# Redesigning an antibody Fv against the phosphocarrier protein HPr

The starting design is an antibody Fv that sits across a largely helical face of HPr, a phosphotransferase system protein from Gammaproteobacteria. All structures and binding effects described here are computed, not measured.

Target sequence: MLKKTLTIINQLGLHARAATKLVKLASQFESSIQVKRREREVNGKSIMGVMLLAAAKGSQIELIVNGADETSAMSELCHLIQNGFGEEK

Starting design: VH: QVQLVQSGAEVKKPGSSVKVSCKASGGSFDDIGTHWVRQAPGQGLEWIGRIAVGFGMLNYNQKFKGRATITADKSTSTAYMELSSLRSEDTAVYYCARREKKYGRSLSYWGQGTLVTVSS VL: QIQLTQSPSSLSASVGDRVTITCSASSSVKNIYWYQQKPGKAPKAWIYYTKNLVSGVPSRFSGSGSGTDYTLTISSLQPEDFATYYCQQADYYPWTFGGGTKVEIK

Modelled complex:
């Protein structure tokens, strides 16, 4: 099990387009992926769950990743988020 | 079934640039990244970088940062790797490669390779 | 970056021999991937997630290990196993390969 806290850096935050990219990438891995903001923890493979976080620019989220491919999953998800989902910052 | 077809062999002078193309057919071009790997004659494999268009992600091996430029054209399903300021030690076969999801992070599909020879 | 050290760099063995190739990582990784390469050809994916055979790979091949120490084993070497074998990690960027192990038949 791996945990990492990241800051949302793109201008629009974890909106529909960014959330879709997160869910598509997370869904490529066998590992379970949870995304936590404040007291809300959601399934990172669920678009509805991820949208419920309402994580704006500057929000902190925690990735919780557990499984056989957890290290590569964490690495790829961190890269996506730290690149601002390929969006304007 | 994914197929990767690369551009032909090139002979270059030191200080020049080369751009190798890799056209993919089959599979999802946007969701699966294209990786570039080279192999100098009689030597091992060296990862150059990758591009994953659907995620807006681009990663380079620091050894090549500043000289390597990886791009992609989604409309033609073609990835490119350009290496500038060529030196004789850049003589190698350059491969593009892609993953098969069911095999984890393995590079399962490889282009035929492009021999780049750098000599004066 | 994660350095992968393969041992031996080359070996010569007879048909039927048990062959073991090691891959040592400079720091812990979750998985190692293995490739087979024959002269003049692109590498072929061979073992994924440390121990799982890619479809079509003969059952005489196996992989094992964890942390920093991994192995590829051929239980009974066959003439078609003459190749160079590379280990790879894909947990951290940059992705890195081992230096290769050339397997030659006596």
């Amino acid at each position: 099990m791996l945990k990492k806290t990241l800051t949302i850096i793109n201008q629009l935050g974890l909106h529909a387009r960014a959330a879709t990219k997160l869910v598509k990438l997370a869904s490529q891995f066998e590992s379970s992926i949870q995304v936590k903001r404040r007291e809300r923890e959601v399934n990172g493979k669920s678009i509805m769950g991820v949208m419920l976080l309402a994580a704006a620019k500057g929000s902190q989220i925690e990735l919780i990743v557990n499984g056989a491919d957890e290290t590569s999953a964490m690495s790829e998800l961190c890269h996506l988020i730290q690149n601002g989902f390929g969006e304007e910052k | 079934q994914v197929q990767l077809v690369q551009s032909g062999a090139e002979v270059k002078k030191p200080g020049s640039s080369v751009k190798v193309s890799c056209k993919a057919s089959g599979g999802s071009f946007d969701d699966i990244g294209t990786h570039w790997v080279r192999q100098a004659p009689g030597q091992g494999l060296e990862w150059i970088g990758r591009i994953a268009v659907g995620f807006g992600m681009l990663n380079y091996n620091q050894k090549f940062k500043g000289r390597a430029t990886i791009t992609a054209d989604k409309s033609t399903s073609t990835a490119y790797m350009e290496l500038s300021s060529l030196r004789s030690e850049d003589t190698a076969v350059y491969y593009c490669a892609r993953r098969e999801k069911k095999y984890g992070r393995s590079l399962s599909y490889w282009g035929q390779g492009t021999l780049v020879t750098v000599s004066s | 970056q994660i350095q992968l050290t393969q041992s031996p760099s080359s070996l010569s063995a007879s048909v039927g021999d048990r062959v073991t190739i090691t891959c040592s990582a400079s720091s812990s990784v979750k998985n190692i991937y293995w490739y087979q390469q024959k002269p003049g050809k692109a590498p072929k994916a061979w073992i994924y997630y440390t121990k799982n055979l890619v479809s079509g790979v003969p059952s005489r091949f196996s992989g094992s290990g964890s942390g920093t120490d991994y192995t590829l084993t051929i239980s009974s070497l066959q003439p078609e196993d003459f190749a160079t074998y590379y280990c790879q990690q894909a947990d951290y960027y940059p992705w890195t390969f081992g230096g290769g192990t050339k397997v030659e038949i006596k």

Numbering is sequential along each chain. Antibody residues are marked VH or VL, and unmarked residues belong to HPr.

VH Phe55 lies against Lys21, Lys24 and Leu25, while VH Asp31 forms a salt bridge with Lys24. VH Arg50, VH Arg105 and VL Tyr93 converge on Glu76, and other VL residues cover Ala68 through Thr71. Each variant is compared with its parent, the best design so far.

## VH M57L + VH K101Q

VH Met57 rests on His79 and Leu80, and VH Lys101 on Gln28. With leucine and glutamine in their places, predicted binding is stronger, and this variant becomes the parent. Leucine keeps both contacts, while glutamine adds a hydrogen bond to the Ser27 backbone. Either mutation could be responsible.

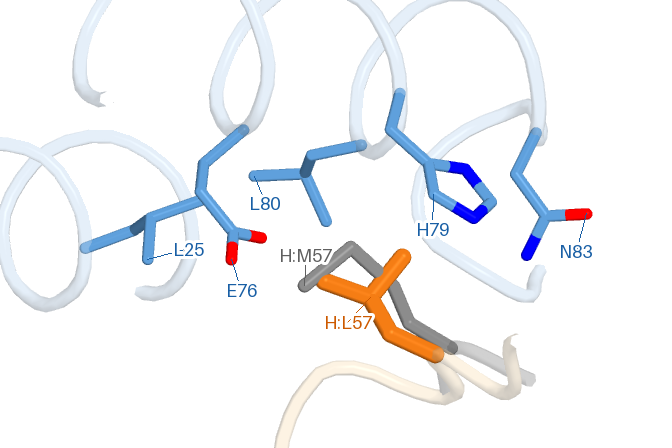
VH M57L near His79 and Leu80, with the old side chain gray, the new one orange and target residues blue. Throughout, dashed lines are the polar contacts of just the one model drawn; some don't hold up in repeat predictions, and the text doesn't count them.

## VH D31N + VL D91R

VH Asp31 pairs with Lys24, and VL Asp91 touches Thr71. Replacing both acids is predicted to be very harmful. No reliable binding pose emerges, so contacts cannot explain the result, though losing the salt bridge or adding a bulky cation could contribute.

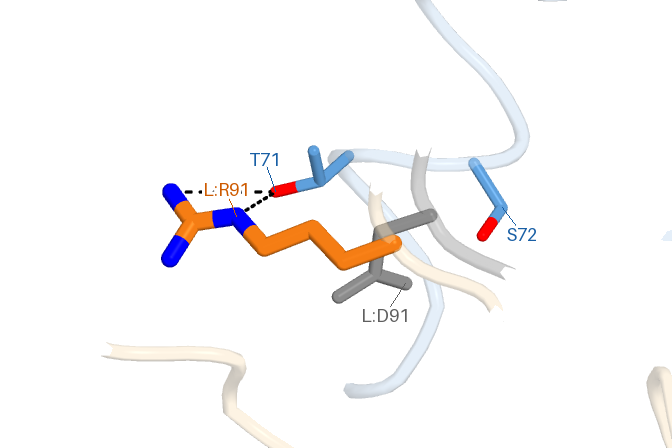
VL D91R beside Thr71 and Ser72.

## VH G54F

VH Gly54, in CDR-H2, only grazes Lys21. Phenylalanine here is predicted to be helpful and is carried forward. Its ring lies against Lys21 and Lys24, probably burying the nonpolar stretches of these long side chains, which glycine cannot cover.

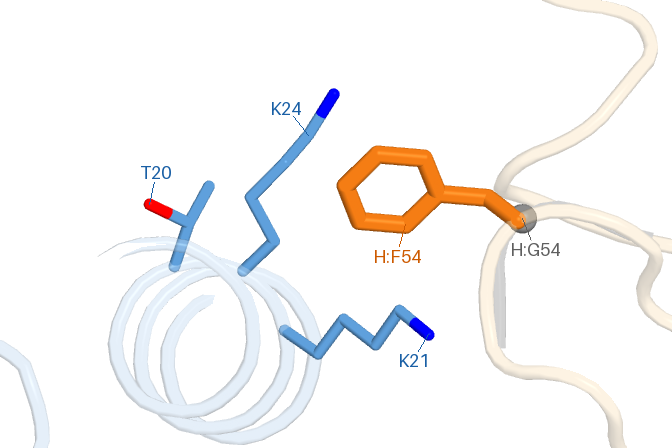
VH G54F beside Thr20, Lys21 and Lys24.

## VH D31E + VH R105Q

VH Asp31 pairs with Lys24, while VH Arg105 touches Phe29 and Ser72 and forms a salt bridge with Glu76. Predicted binding is stronger, and both mutations join the parent. Glutamate preserves the Lys24 bridge, whereas glutamine retains only the Ser72 contact. VL Ala90 and VL Asp91 gain hydrogen bonds to Ser72, so a better fit nearby may outweigh the lost charge pair.

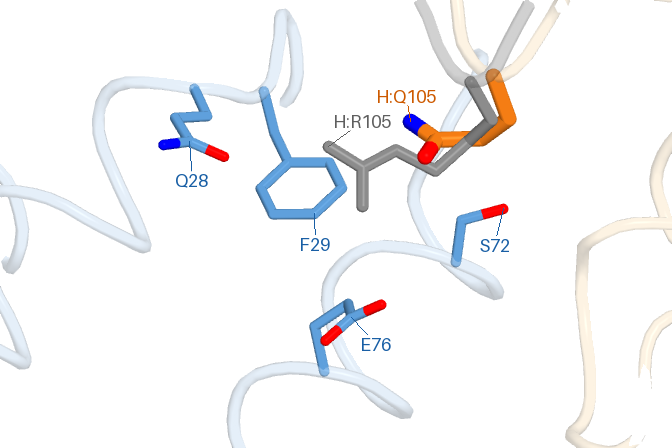
VH R105Q among Phe29, Ser72 and Glu76.

## VH Q105F

VH Gln105, in CDR-H3, touches only Ser72. Phenylalanine is predicted to be harmless but no improvement, so glutamine stays. The ring also reaches Phe29, Asp69 and Glu76, but the cost of shielding acidic groups from water may cancel the extra packing.

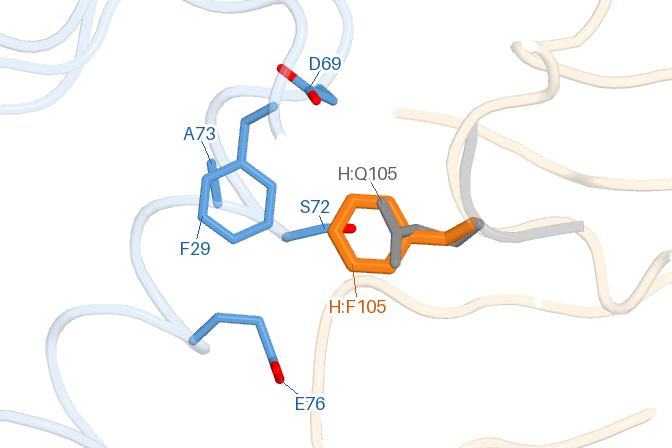
VH Q105F among Phe29, Asp69, Ser72 and Glu76.

## VH E31T + VH L57N

VH Glu31 pairs with Lys24, and VH Leu57 leans on His79. Predicted binding is weaker with these two mutations. Threonine loses the salt bridge. Asparagine still meets His79, but the neighboring VH Gly56 loses its backbone hydrogen bond to Asn83. Both the missing charge and a disturbed CDR-H2 may matter.

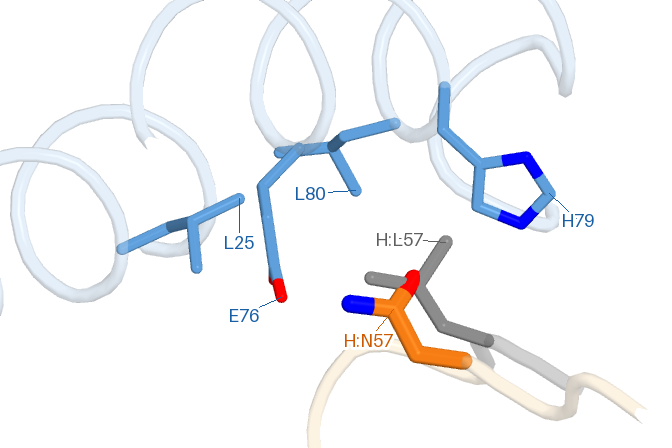
VH L57N near Leu25, His79 and Leu80.

## VH L57W + VL Y92T

VH Leu57 contacts His79, and VL Tyr92 contacts Thr71. This combination makes predicted binding much weaker. Tryptophan spreads onto Leu25, Glu76 and Leu80, but threonine makes no lasting contact, and hydrogen bonds to Asn83 and Ser72 disappear. Crowding by one ring or loss of the other could be the cause.

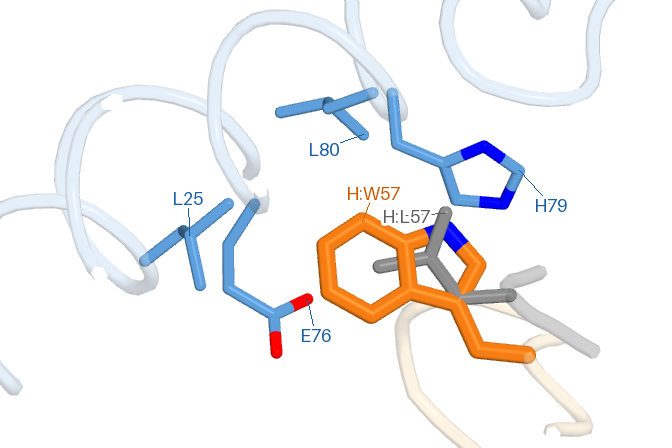
VH L57W among Leu25, Glu76, His79 and Leu80.

## VH E31H + VL A90L

VH Glu31 supplies the Lys24 salt bridge, and the VL Ala90 backbone bonds to Ser72. The pair of mutations is predicted to be harmful. Histidine touches Lys24 without pairing charges, while VL Leu90 and VL Asp91 both lack their Ser72 hydrogen bonds. The penalty may come from either site.

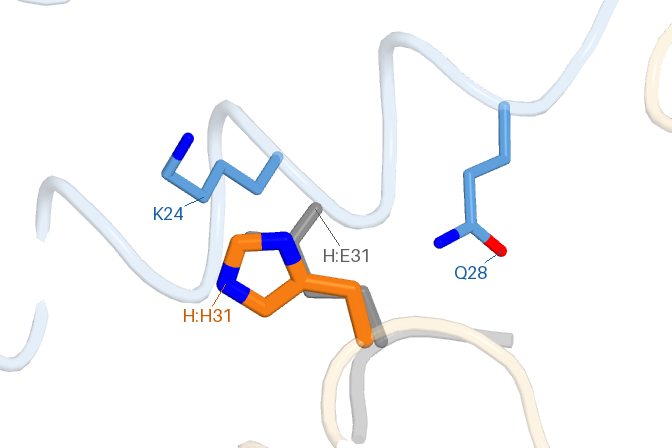
VH E31H beside Lys24 and Gln28.

## VL Y93N

VL Tyr93, in CDR-L3, lies against Glu76 and His79 and hydrogen bonds to Glu76. With asparagine, predicted binding is weaker. The new side chain has no steady hold on HPr. Although it can donate hydrogen bonds, it is probably too short to reach.

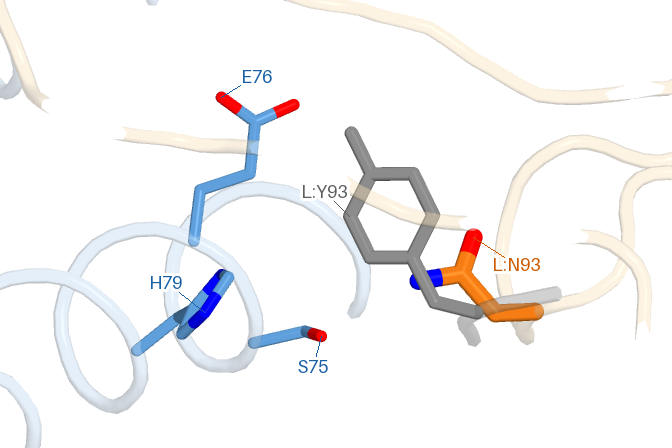
VL Y93N near Ser75, Glu76 and His79.

## VH F54G + VH Q101K

VH Phe54 covers Lys21 and Lys24, while VH Gln101 touches Gln28 and bonds to the Ser27 backbone. Restoring the starting residues is predicted to be harmful. Lysine keeps both of glutamine's contacts, but glycine gives up the ring's packing. That fits the earlier gain from VH G54F alone, though lysine may contribute too.

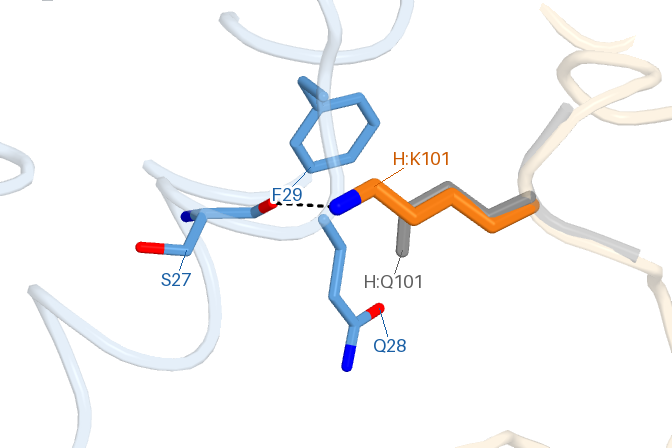
VH Q101K beside Ser27, Gln28 and Phe29.

## VL N31S + VL Y93D

VL Asn31 bonds to the Ala68 backbone, and VL Tyr93 engages Glu76 and His79. Predicted binding is weaker for this variant. Serine scarcely reaches Ala68, aspartate finds no stable partner, and VH Arg50 loses its salt bridge to Glu76. Beyond the missing ring, placing an acid near Glu76 may cause repulsion.

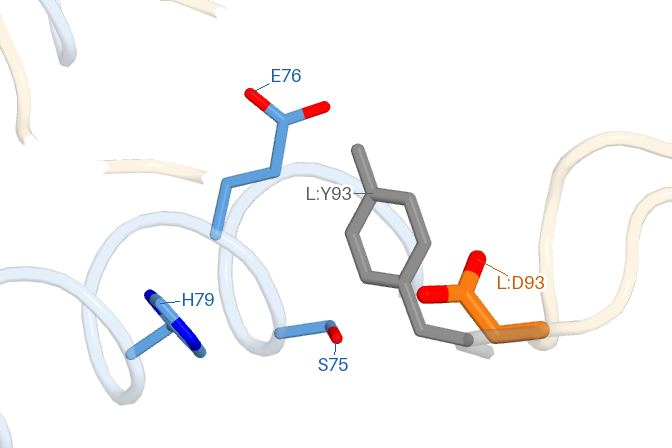
VL Y93D near Ser75, Glu76 and His79.

## VH L57M + VH Q101K

VH Leu57 meets His79, and VH Gln101 meets Ser27 and Gln28. Reverting both gives weaker predicted binding, in agreement with the first variant. Yet methionine adds contacts with Leu25 and Leu80, and lysine keeps the Ser27 hydrogen bond, so the contacts do not explain this preference.

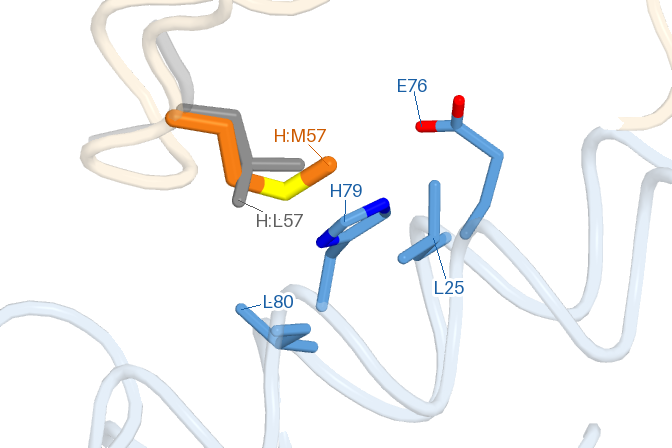
VH L57M near Leu25, His79 and Leu80.

## VL Y93I

VL Tyr93 offers Glu76 a hydrogen bond and His79 an aromatic surface. Isoleucine is predicted to be harmful. It holds neither residue, and backbone hydrogen bonds to Asn83 and Ser72 are lost elsewhere. Hydrophobicity alone apparently cannot replace tyrosine's reach and hydroxyl group.

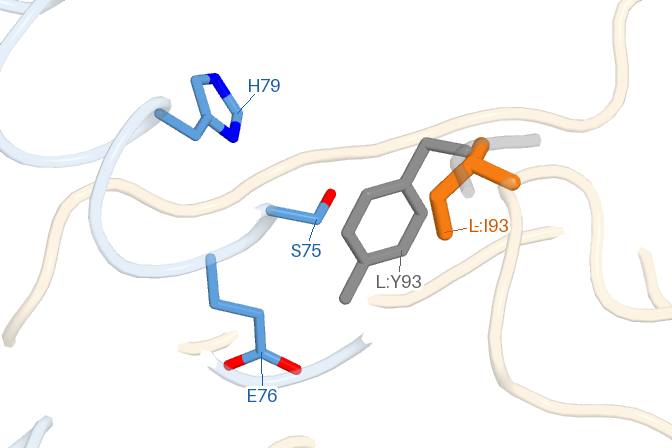
VL Y93I near Ser75, Glu76 and His79.

## VL Y49N

VL Tyr49, in CDR-L2, touches Glu30, Ala68 and Asp69 and hydrogen bonds to Asp69. Asparagine is predicted to be harmless, and the parent is retained. The smaller residue only brushes Glu30, suggesting that tyrosine's contacts with these loops bring little net benefit.

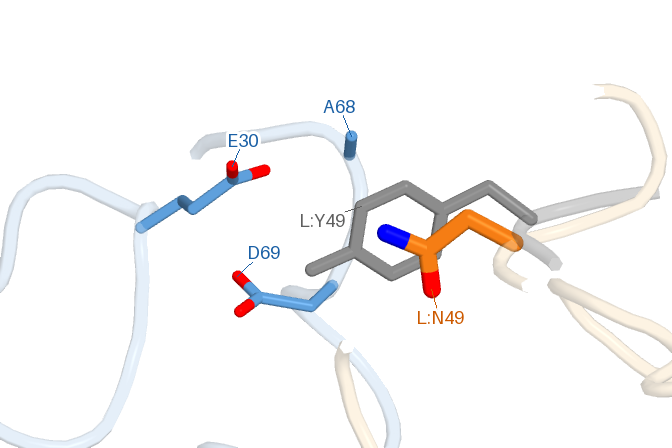
VL Y49N beside Glu30, Ala68 and Asp69.

## VH F55D + VL D91W

VH Phe55 nestles among Lys21, Lys24, Leu25 and Leu80, while VL Asp91 touches Thr71 and bonds to Ser72. Predicted binding becomes far weaker, and the Fv cannot be placed with confidence. A charge beside the leucines or excess bulk in CDR-L3 is a plausible cause, but there are no contacts to check.

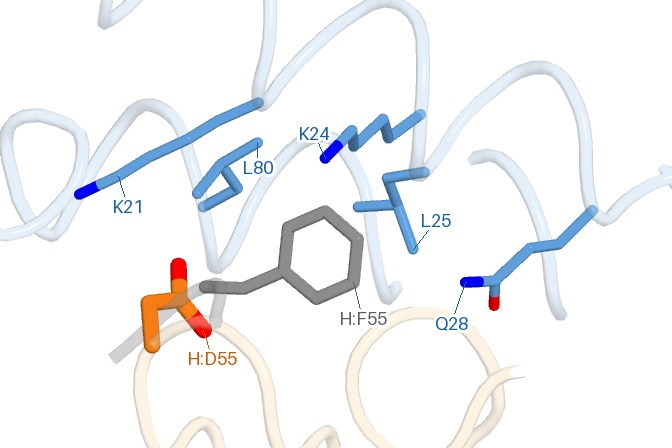
VH F55D among Lys21, Lys24, Leu25 and Leu80.

## VH E31D + VL D91Y

VH Glu31 lies along Lys24 and pairs with its charge, and VL Asp91 bonds to Ser72. Together, these mutations are predicted to be strongly harmful. Aspartate keeps the salt bridge but loses the packing. Tyrosine trades the Ser72 bond for one to Thr71 and touches Glu70, against which VL Lys30 no longer rests. A shorter acid and an intruding ring may both worsen the fit.

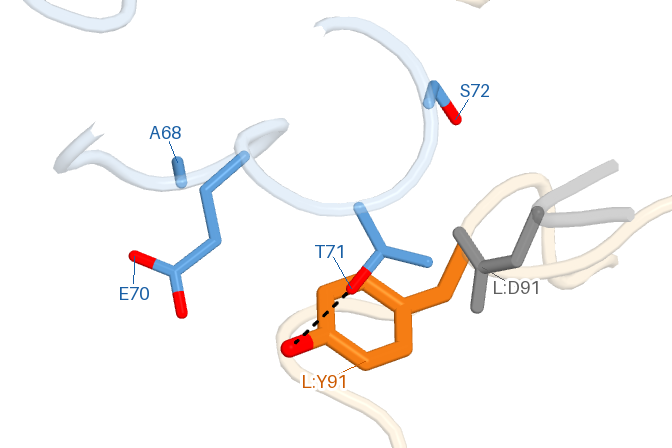
VL D91Y among Glu70, Thr71 and Ser72.

## VH D31E + VH G54F + VH M57L + VH K101Q + VH R105Q

The best design carries these five mutations and leaves VL unchanged. Its predicted binding is much stronger than that of the starting design, and its interface is modelled with confidence.

Final design: VH: QVQLVQSGAEVKKPGSSVKVSCKASGGSFDEIGTHWVRQAPGQGLEWIGRIAVFFGLLNYNQKFKGRATITADKSTSTAYMELSSLRSEDTAVYYCARREQKYGQSLSYWGQGTLVTVSS VL: QIQLTQSPSSLSASVGDRVTITCSASSSVKNIYWYQQKPGKAPKAWIYYTKNLVSGVPSRFSGSGSGTDYTLTISSLQPEDFATYYCQQADYYPWTFGGGTKVEIK

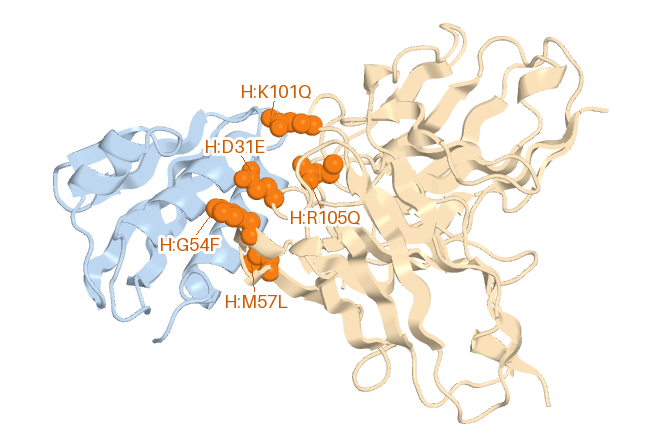
The final complex, with HPr pale blue, the Fv pale orange and the side chains that differ from the start as orange spheres.

## What HPr wants from a binder

The predictions favor aromatic rings at VH 54 and 55 over the Lys21 to Leu25 helix, with glutamate at VH 31 pairing with Lys24. They also favor leucine at VH 57 and neutral glutamines at VH 101 and 105, although these, like the glutamate, arrive only in paired mutations. On the helix bearing Glu76 and His79, tyrosine at VL 93 outperforms every replacement tried. VL 49 and VH 105 each tolerate a very different side chain.

The predictions argue against removing the rings at VH 54 and VL 93. With less certainty, because the evidence comes from double mutations, they disfavor losing the acid at VH 31, placing one at VH 55, or replacing VL Asp91 with a bulky residue. Extra contacts alone do not ensure stronger predicted binding.